Side-chain changes in a nanobody against a ferritin-like diiron protein

The target is a bacterial ferritin-like diiron domain-containing protein: MDKEKVIECLNELLENELAGVVRYSHYAFMVFGHNRIPICSWLRSQAQESLTHANQIGEHITALGGHPSLKIGSLLESNKHKINDILKESLGHETHQVSVLHKLLKMVEGKSILLEEFAREMIVDEEMHIAEVEKMIKEPK

The starting binder is a nanobody, numbered sequentially along its chain: QLQLVESGGGLVQAGGSMRLSCAASRNIVDYSVGWHRQAPGKQRELVAKIKRDVTLYADSVKGRFTISRDNTKNTVYLQMNSLKVEDTAVYYCAAREIGELKKYWGQGTQVTVSS

Folding the sequences together gives this model.
């Protein structure tokens, strides 16, 4: 297992999760319309989940003797207020995170049971989150 | 604190059906709940998970297993159909409150599928 490359990948994941905390908090401010209350509640929950994931990643980084990044991943000032526009933006963010998680899994599977289980669990969480967003975007007939 | 108690395991013939229950000590509406299994000498693996209205299944059980929940009974079910010998394992219920770190586990229930 290439420890330095694993730490770099974990730091990319950490930076993206910290960006998620900021993004989802911001999205909750930007939602307008009569459906605002339940969507804001959901968005704030996503910010909390992103912070939980960041904490887990940070613990793995320090356990490997790495230094957790202070950088925040990509933020986007799109000035969107429609629920579906916000959800599509969040889908792009989460899809990118899944791609980085697969990179992590490839580096650690068969080499670290602990990190392999973590990567697989994170992928499951992110895929279920993406599926939830896709259902919210889909228009009823 | 959340306690999880699995029930419904036992011996079943291949091709048969079985339903596992996971009874929670409190309301689980705001929890992600999953079933895991561990066969002898193998790593524990996720079988099925339910979070709000979204479900996810391991490829090995898709089309045969169905996860569901009854929030009025604080219970999550795993309906297992078309059982195979390779489904033999200890099945564990696990839950995490959405947005929280702590994961709770049951003690497990044995499922044995005989040919």
């Amino acid at each position: 297992m290439d420890k330095e490359k694993v730490i770099e990948c974990l730091n990319e994941l950490l930076e993206n999760e910290l960006a998620g905390v900021v993004r989802y908090s911001h999205y909750a401010f930007m939602v307008f319309g009569h459906n605002r209350i339940p969507i804001c509640s959901w968005l704030r929950s996503q910010a909390q989940e992103s912070l939980t994931h960041a904490n887990q990643i940070g613990e793995h980084i320090t356990a490997l003797g790495g230094h957790p990044s202070l950088k925040i991943g990509s933020l986007l000032e799109s000035n969107k207020h429609k629920i579906n526009d916000i959800l599509k933006e969040s889908l792009g963010h989460e899809t990118h995170q899944v791609s980085v998680l697969h990179k992590l899994l490839k580096m650690v599977e068969g080499k670290s049971i602990l990190l392999e289980e973590f990567a697989r669990e994170m992928i499951v969480d992110e895929e279920m989150h993406i599926a939830e967003v896709e259902k919210m975007i889909k228009e009823p007939k | 604190q959340l306690q999880l108690v699995e029930s419904g395991g036992g011996l079943v013939q291949a091709g048969g059906s079985m339903r596992l229950s996971c009874a929670a000590s409190r309301n689980i509406v705001d929890y992600s709940v999953g079933w895991h299994r561990q066969a002898p000498g193998k790593q524990r693996e996720l079988v099925a998970k339910i979070k709000r209205d979204v479900t996810l299944y391991a490829d090995s059980v898709k089309g045969r297993f169905t996860i569901s929940r009854d929030n009025t009974k604080n219970t999550v079910y795993l309906q297992m159909n078309s059982l195979k010998v390779e489904d033999t394992a200890v099945y564990y219920c696990a839950a995490r409150e959405i947005g929280e770190l702590k994961k709770y586990w049951g003690q497990g229930t044995q499922v044995t599928v005989s040919s």

Nothing here has been measured; all structures and effects on binding are computed predictions.

The first step is R52M, in the binder's CDR2. R52 forms a hydrogen bond with target S45 and salt bridges with E49 and E132, and also rests against E132. When R52M is applied, contact with the target should weaken greatly. The variant cannot be placed on the target with confidence, plausibly because methionine offers these acidic residues no positive charge. R52 stays.

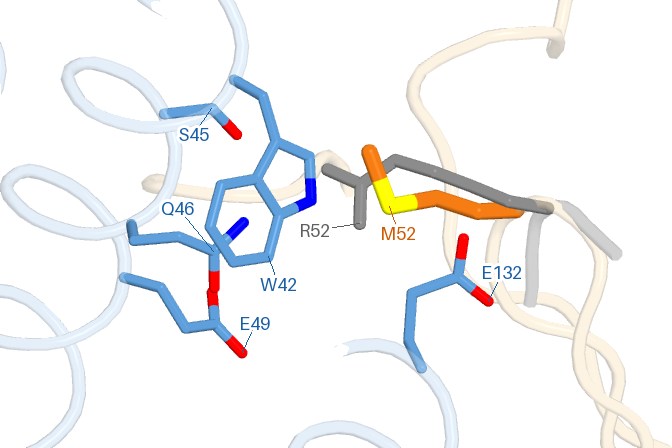
R52M beside target S45, E49 and E132, with the old side chain gray, the new one orange and target residues blue. In every panel, a dashed line is a polar contact in that particular model; a bond that most other predictions lack is treated as absent in the text.

The next step, L101A, shortens a CDR3 leucine that lies against target T52 and Q56. In this model, L101A appears to leave the binder better at binding the target. Alanine only grazes those residues, while binder K51 gains contact with target M128. A large hydrophobic group may be a poor match for this polar patch. The variant becomes the best design so far.

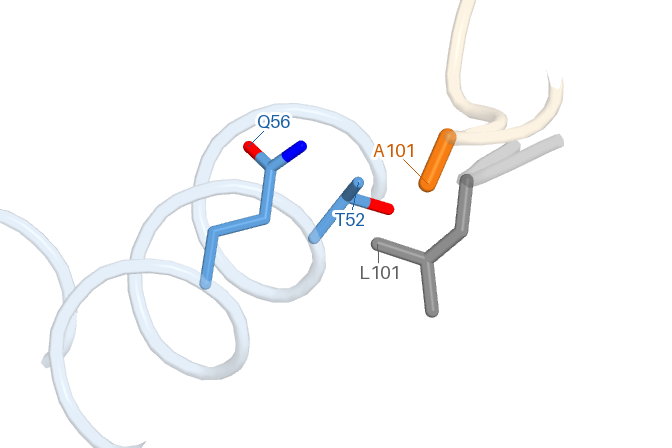
L101A beside target T52 and Q56.

R52Y/G99A alters both loops. Here R52 contacts target E132 and pairs with its charge, while the backbone of G99, in CDR3, hydrogen-bonds to target T52. Adding the pair to the binder should make binding much weaker. Y52 merely brushes target S45 and E132. A99 keeps the backbone bond and meets target Q48, but binder I98 loses contact with target E49. The lost charge, the added methyl group or both could be responsible, and neither change is kept.

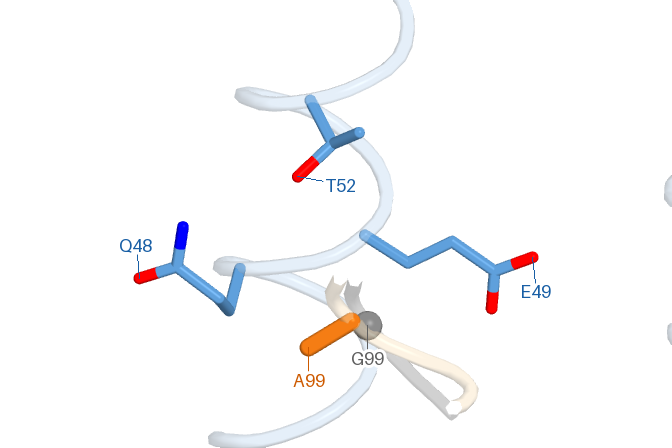
G99A beside target Q48, E49 and T52.

V54Y replaces a CDR2 valine nestled among target M128, A131, E132 and K135. There is reason to expect that it makes binding far weaker. No reliable bound arrangement emerges, which suggests that tyrosine is too large for the site. V54 stays.

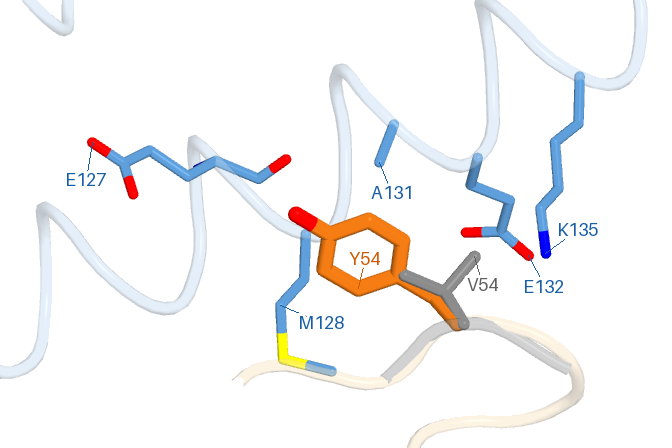
V54Y laid onto the earlier design's pose, near target M128, A131, E132 and K135.

In L56Y/E100N, the CDR2 leucine rests on target M128, and the CDR3 glutamate hardly reaches target T52. Predicted binding goes up. Y56 covers both V124 and M128 of the target, while N100 remains peripheral. Binder R96 gains a salt bridge to target E49, as binder K51 loses its own and its contact with M128. Broader hydrophobic coverage may help, as may removing a negative charge near an acidic surface; this step cannot separate the two. Both changes are carried forward.

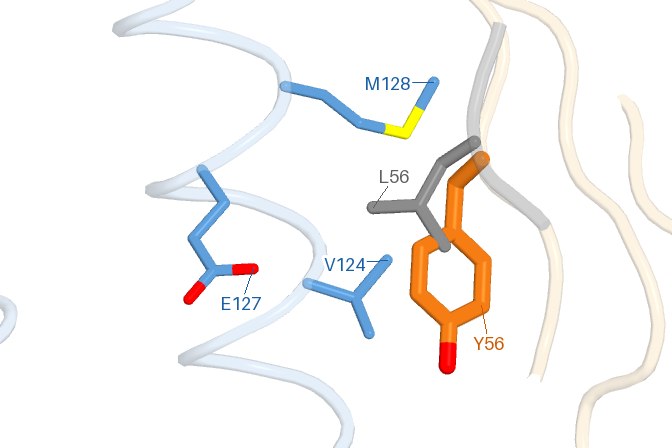
L56Y beside target V124, E127 and M128.

Y56F removes the hydroxyl from the ring lying across target V124 and M128. When it is applied, contact with the target should persist essentially unchanged. Phenylalanine covers the same residues, so the hydroxyl seems to contribute little. The best design so far retains Y56.

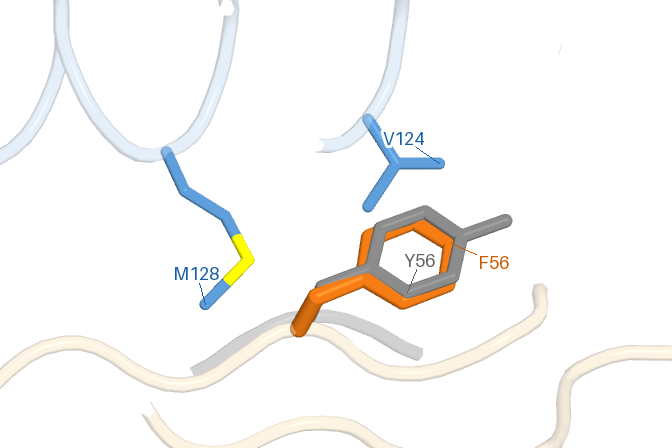
Y56F beside target V124 and M128.

R52N/A101D replaces the arginine paired with target E132 and the alanine that skims target T52. In this model, the pair appears to leave the binder worse at binding. N52 makes a hydrogen bond to E132 in place of the salt bridge, and D101 lightly touches target T52 and Q56. Both changes make the binder more negative, which probably suits this acidic site poorly. Both are dropped.

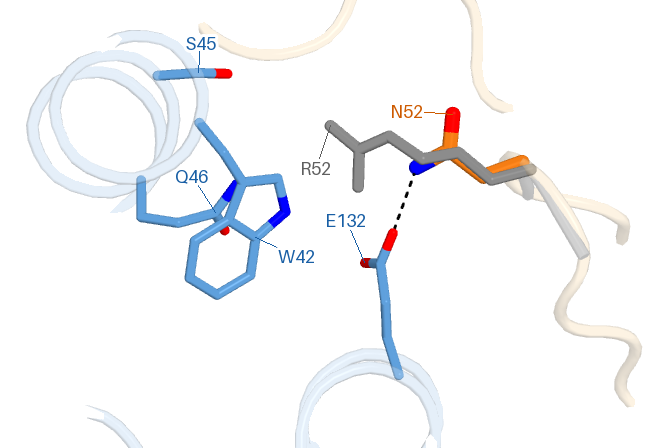
R52N beside target W42, S45, Q46 and E132.

V29I enlarges a CDR1 residue that has no lasting contact with the target. Adding it should make binding about the same. Isoleucine also stays off the interface, a likely reason for the indifference, although binder R52 no longer rests against target E132. V29 stays.

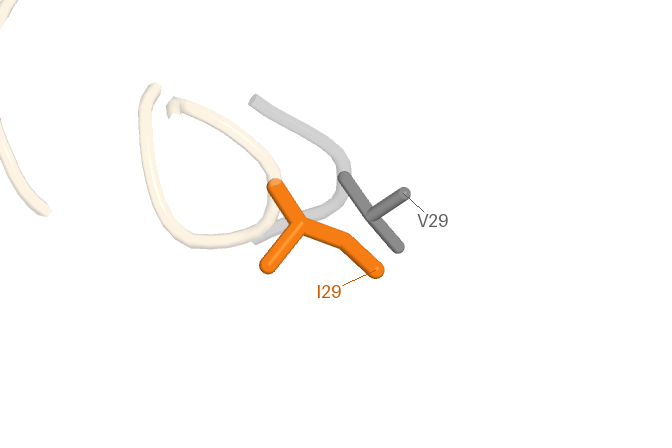
V29I, with no target residue close enough to draw.

V54W puts tryptophan where the binder's valine meets target M128, A131, E132 and K135. There is reason to expect much weaker binding. As with tyrosine, the model finds no convincing placement for the binder. The two results suggest that this site cannot accommodate a large aromatic ring, and valine is retained.

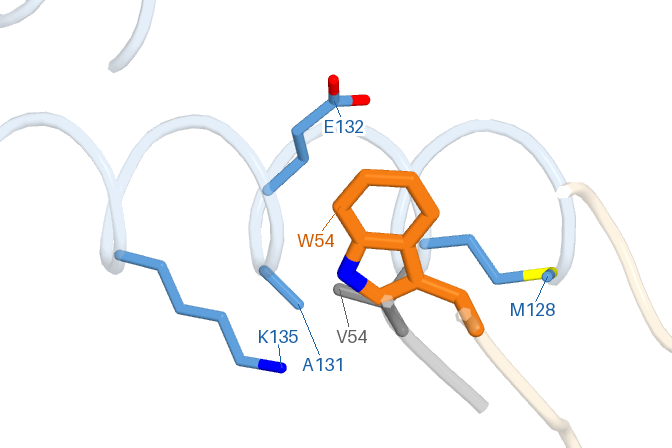
V54W beside target M128, A131, E132 and K135.

S32I changes a CDR1 serine that makes no consistent contact with the target. Computed binding goes up. Isoleucine only just reaches target E49, so direct contacts do not explain the gain; it might instead support the neighboring loops. S32I joins the best design so far.

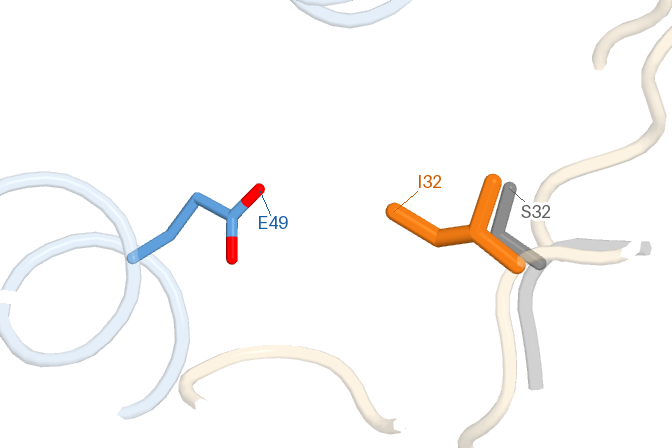
S32I beside target E49.

V54I adds a single carbon to the valine seated among target M128, A131, E132 and K135. When it is applied, binding should hold at about the same strength. Isoleucine touches the same residues, although binder K51 loses a salt bridge to target E132 and binder D53 loses a backbone hydrogen bond to target K135. The site apparently tolerates a slightly larger aliphatic group without rewarding it. V54 stays.

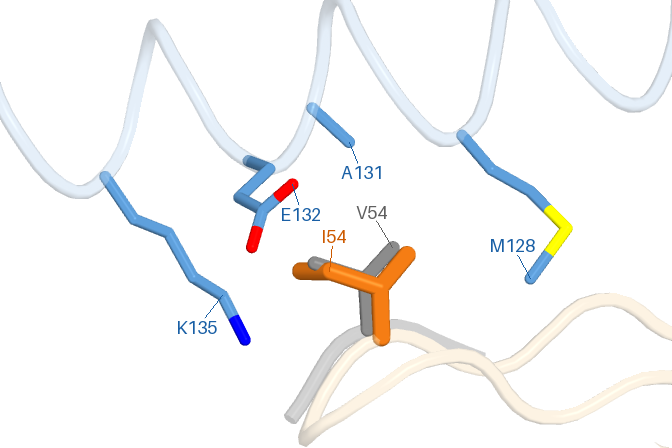
V54I beside target M128, A131, E132 and K135.

G99Q gives a side chain to the CDR3 glycine, whose backbone now hydrogen-bonds to target E49 and T52. In this model, it appears to leave the binder far worse at binding. Q99 lies against target S45 and Q48 and keeps the bond to T52, but not the one to E49. Binder K51 gains a salt bridge to E49 while binder R96 loses one, and the links from binder R52 to target S45 and from binder V54 to target K135 disappear. The side chain probably displaces the loop, with effects across the interface. G99 stays.

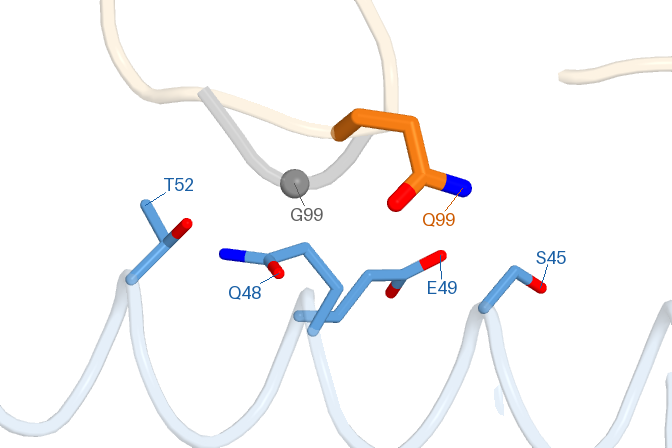
G99Q beside target S45, Q48, E49 and T52.

G99L places a hydrophobic side chain on the same glycine, next to target E49 and T52. Adding it should make binding much weaker. Leucine contacts target Q48 and E49, but again only the backbone bond to T52 survives. Binder K51 switches from target E132 to E49, binder R96 gains a salt bridge to target E121, and binder D53 parts from target E132 and K135. Since polar and hydrophobic replacements fare alike, glycine's small size or backbone freedom is probably what matters. It is kept.

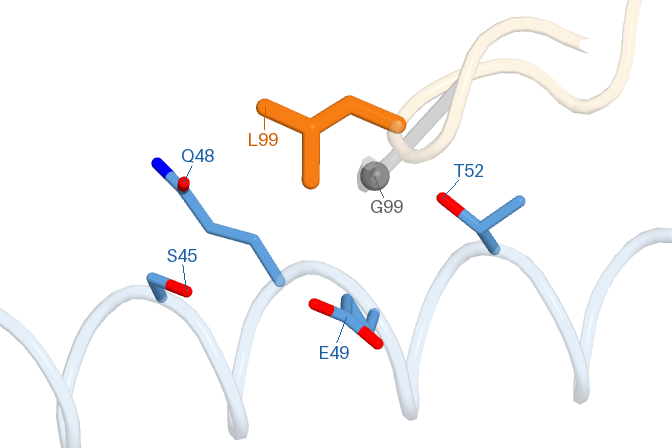
G99L beside target S45, Q48, E49 and T52.

K102E reverses the charge of a CDR3 lysine with no stable partner on the target. There is reason to expect that it makes binding neither much stronger nor much weaker. Glutamate finds no partner either, suggesting that charge matters little at a position outside the contact surface. K102 stays.

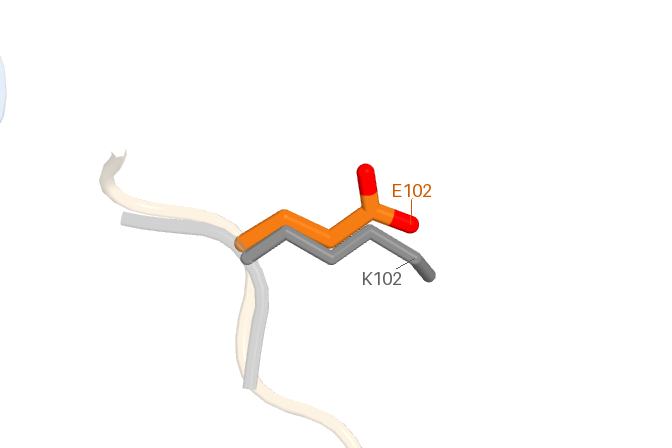
K102E, with no target residue near enough to show.

I32A/R52G trims the isoleucine that grazes target E49 and removes the arginine side chain, which bonds to target S45 and E132. Predicted binding goes down sharply. Neither new residue holds a contact with the target. Also lost are binder K51's salt bridge to target E132, binder V54's contact with target K135 and binder N100's backbone bond to target T52. Losing arginine is a likely cause, given R52M, but I32A may contribute. Neither change is kept.

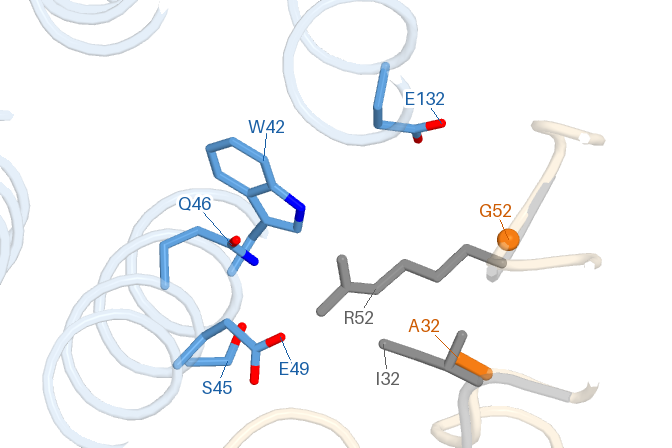
I32A/R52G beside target W42, S45, Q46, E49 and E132.

D53R replaces a CDR2 aspartate that sits near the like charge of target E132 and makes a backbone hydrogen bond to target K135. When it is applied, contact with the target should weaken. R53 keeps the backbone bond and removes the apparent repulsion, but forms no salt bridge. These contacts do not account for the decline, and they show that an opposite charge nearby is no guarantee of pairing. D53 stays.

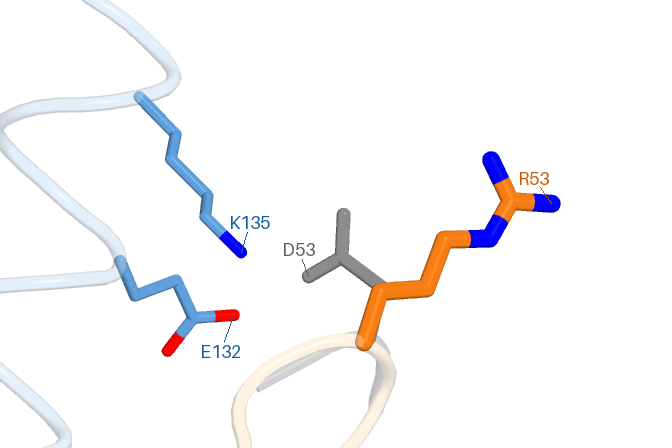
D53R beside target E132 and K135.

The best design overall carries S32I/L56Y/E100N/L101A and is predicted to bind far better than the start, with a confidently modelled interface: QLQLVESGGGLVQAGGSMRLSCAASRNIVDYIVGWHRQAPGKQRELVAKIKRDVTYYADSVKGRFTISRDNTKNTVYLQMNSLKVEDTAVYYCAAREIGNAKKYWGQGTQVTVSS

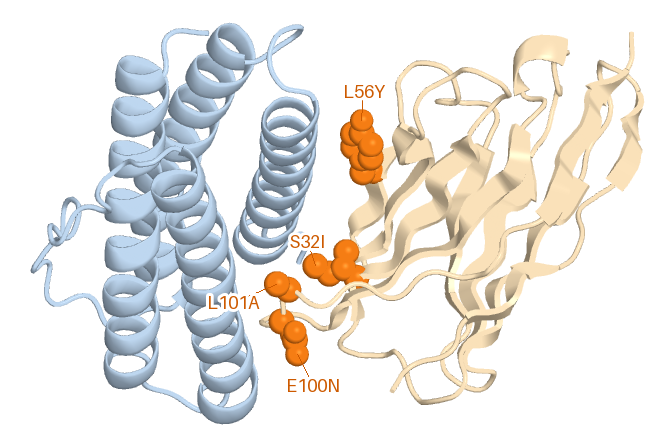
The whole final complex, with the target pale blue, the binder pale orange and side chains that differ from the start as orange spheres.

The predictions favor a binder that covers the hydrophobic patch on the target's helices, at V124, M128 and A131, and meets the surrounding acidic residues with positive charge. In CDR2, that means arginine at 52 for target S45 and E132, valine or isoleucine at 54, and tyrosine or phenylalanine at 56, although the ring's benefit is seen only together with E100N. Binder K49, K51, R96 and K103 supply further salt bridges to target E49, E121, D125 and E132, but no step varies them.

In CDR3, the predictions favor glycine at 99, whose backbone bonds to target E49 and T52, and alanine over leucine at 101. In CDR1, they favor isoleucine over serine at 32, despite its slight contact. The changes to avoid are replacing R52, putting a large aromatic ring at 54, adding a side chain at 99 and placing arginine at 53.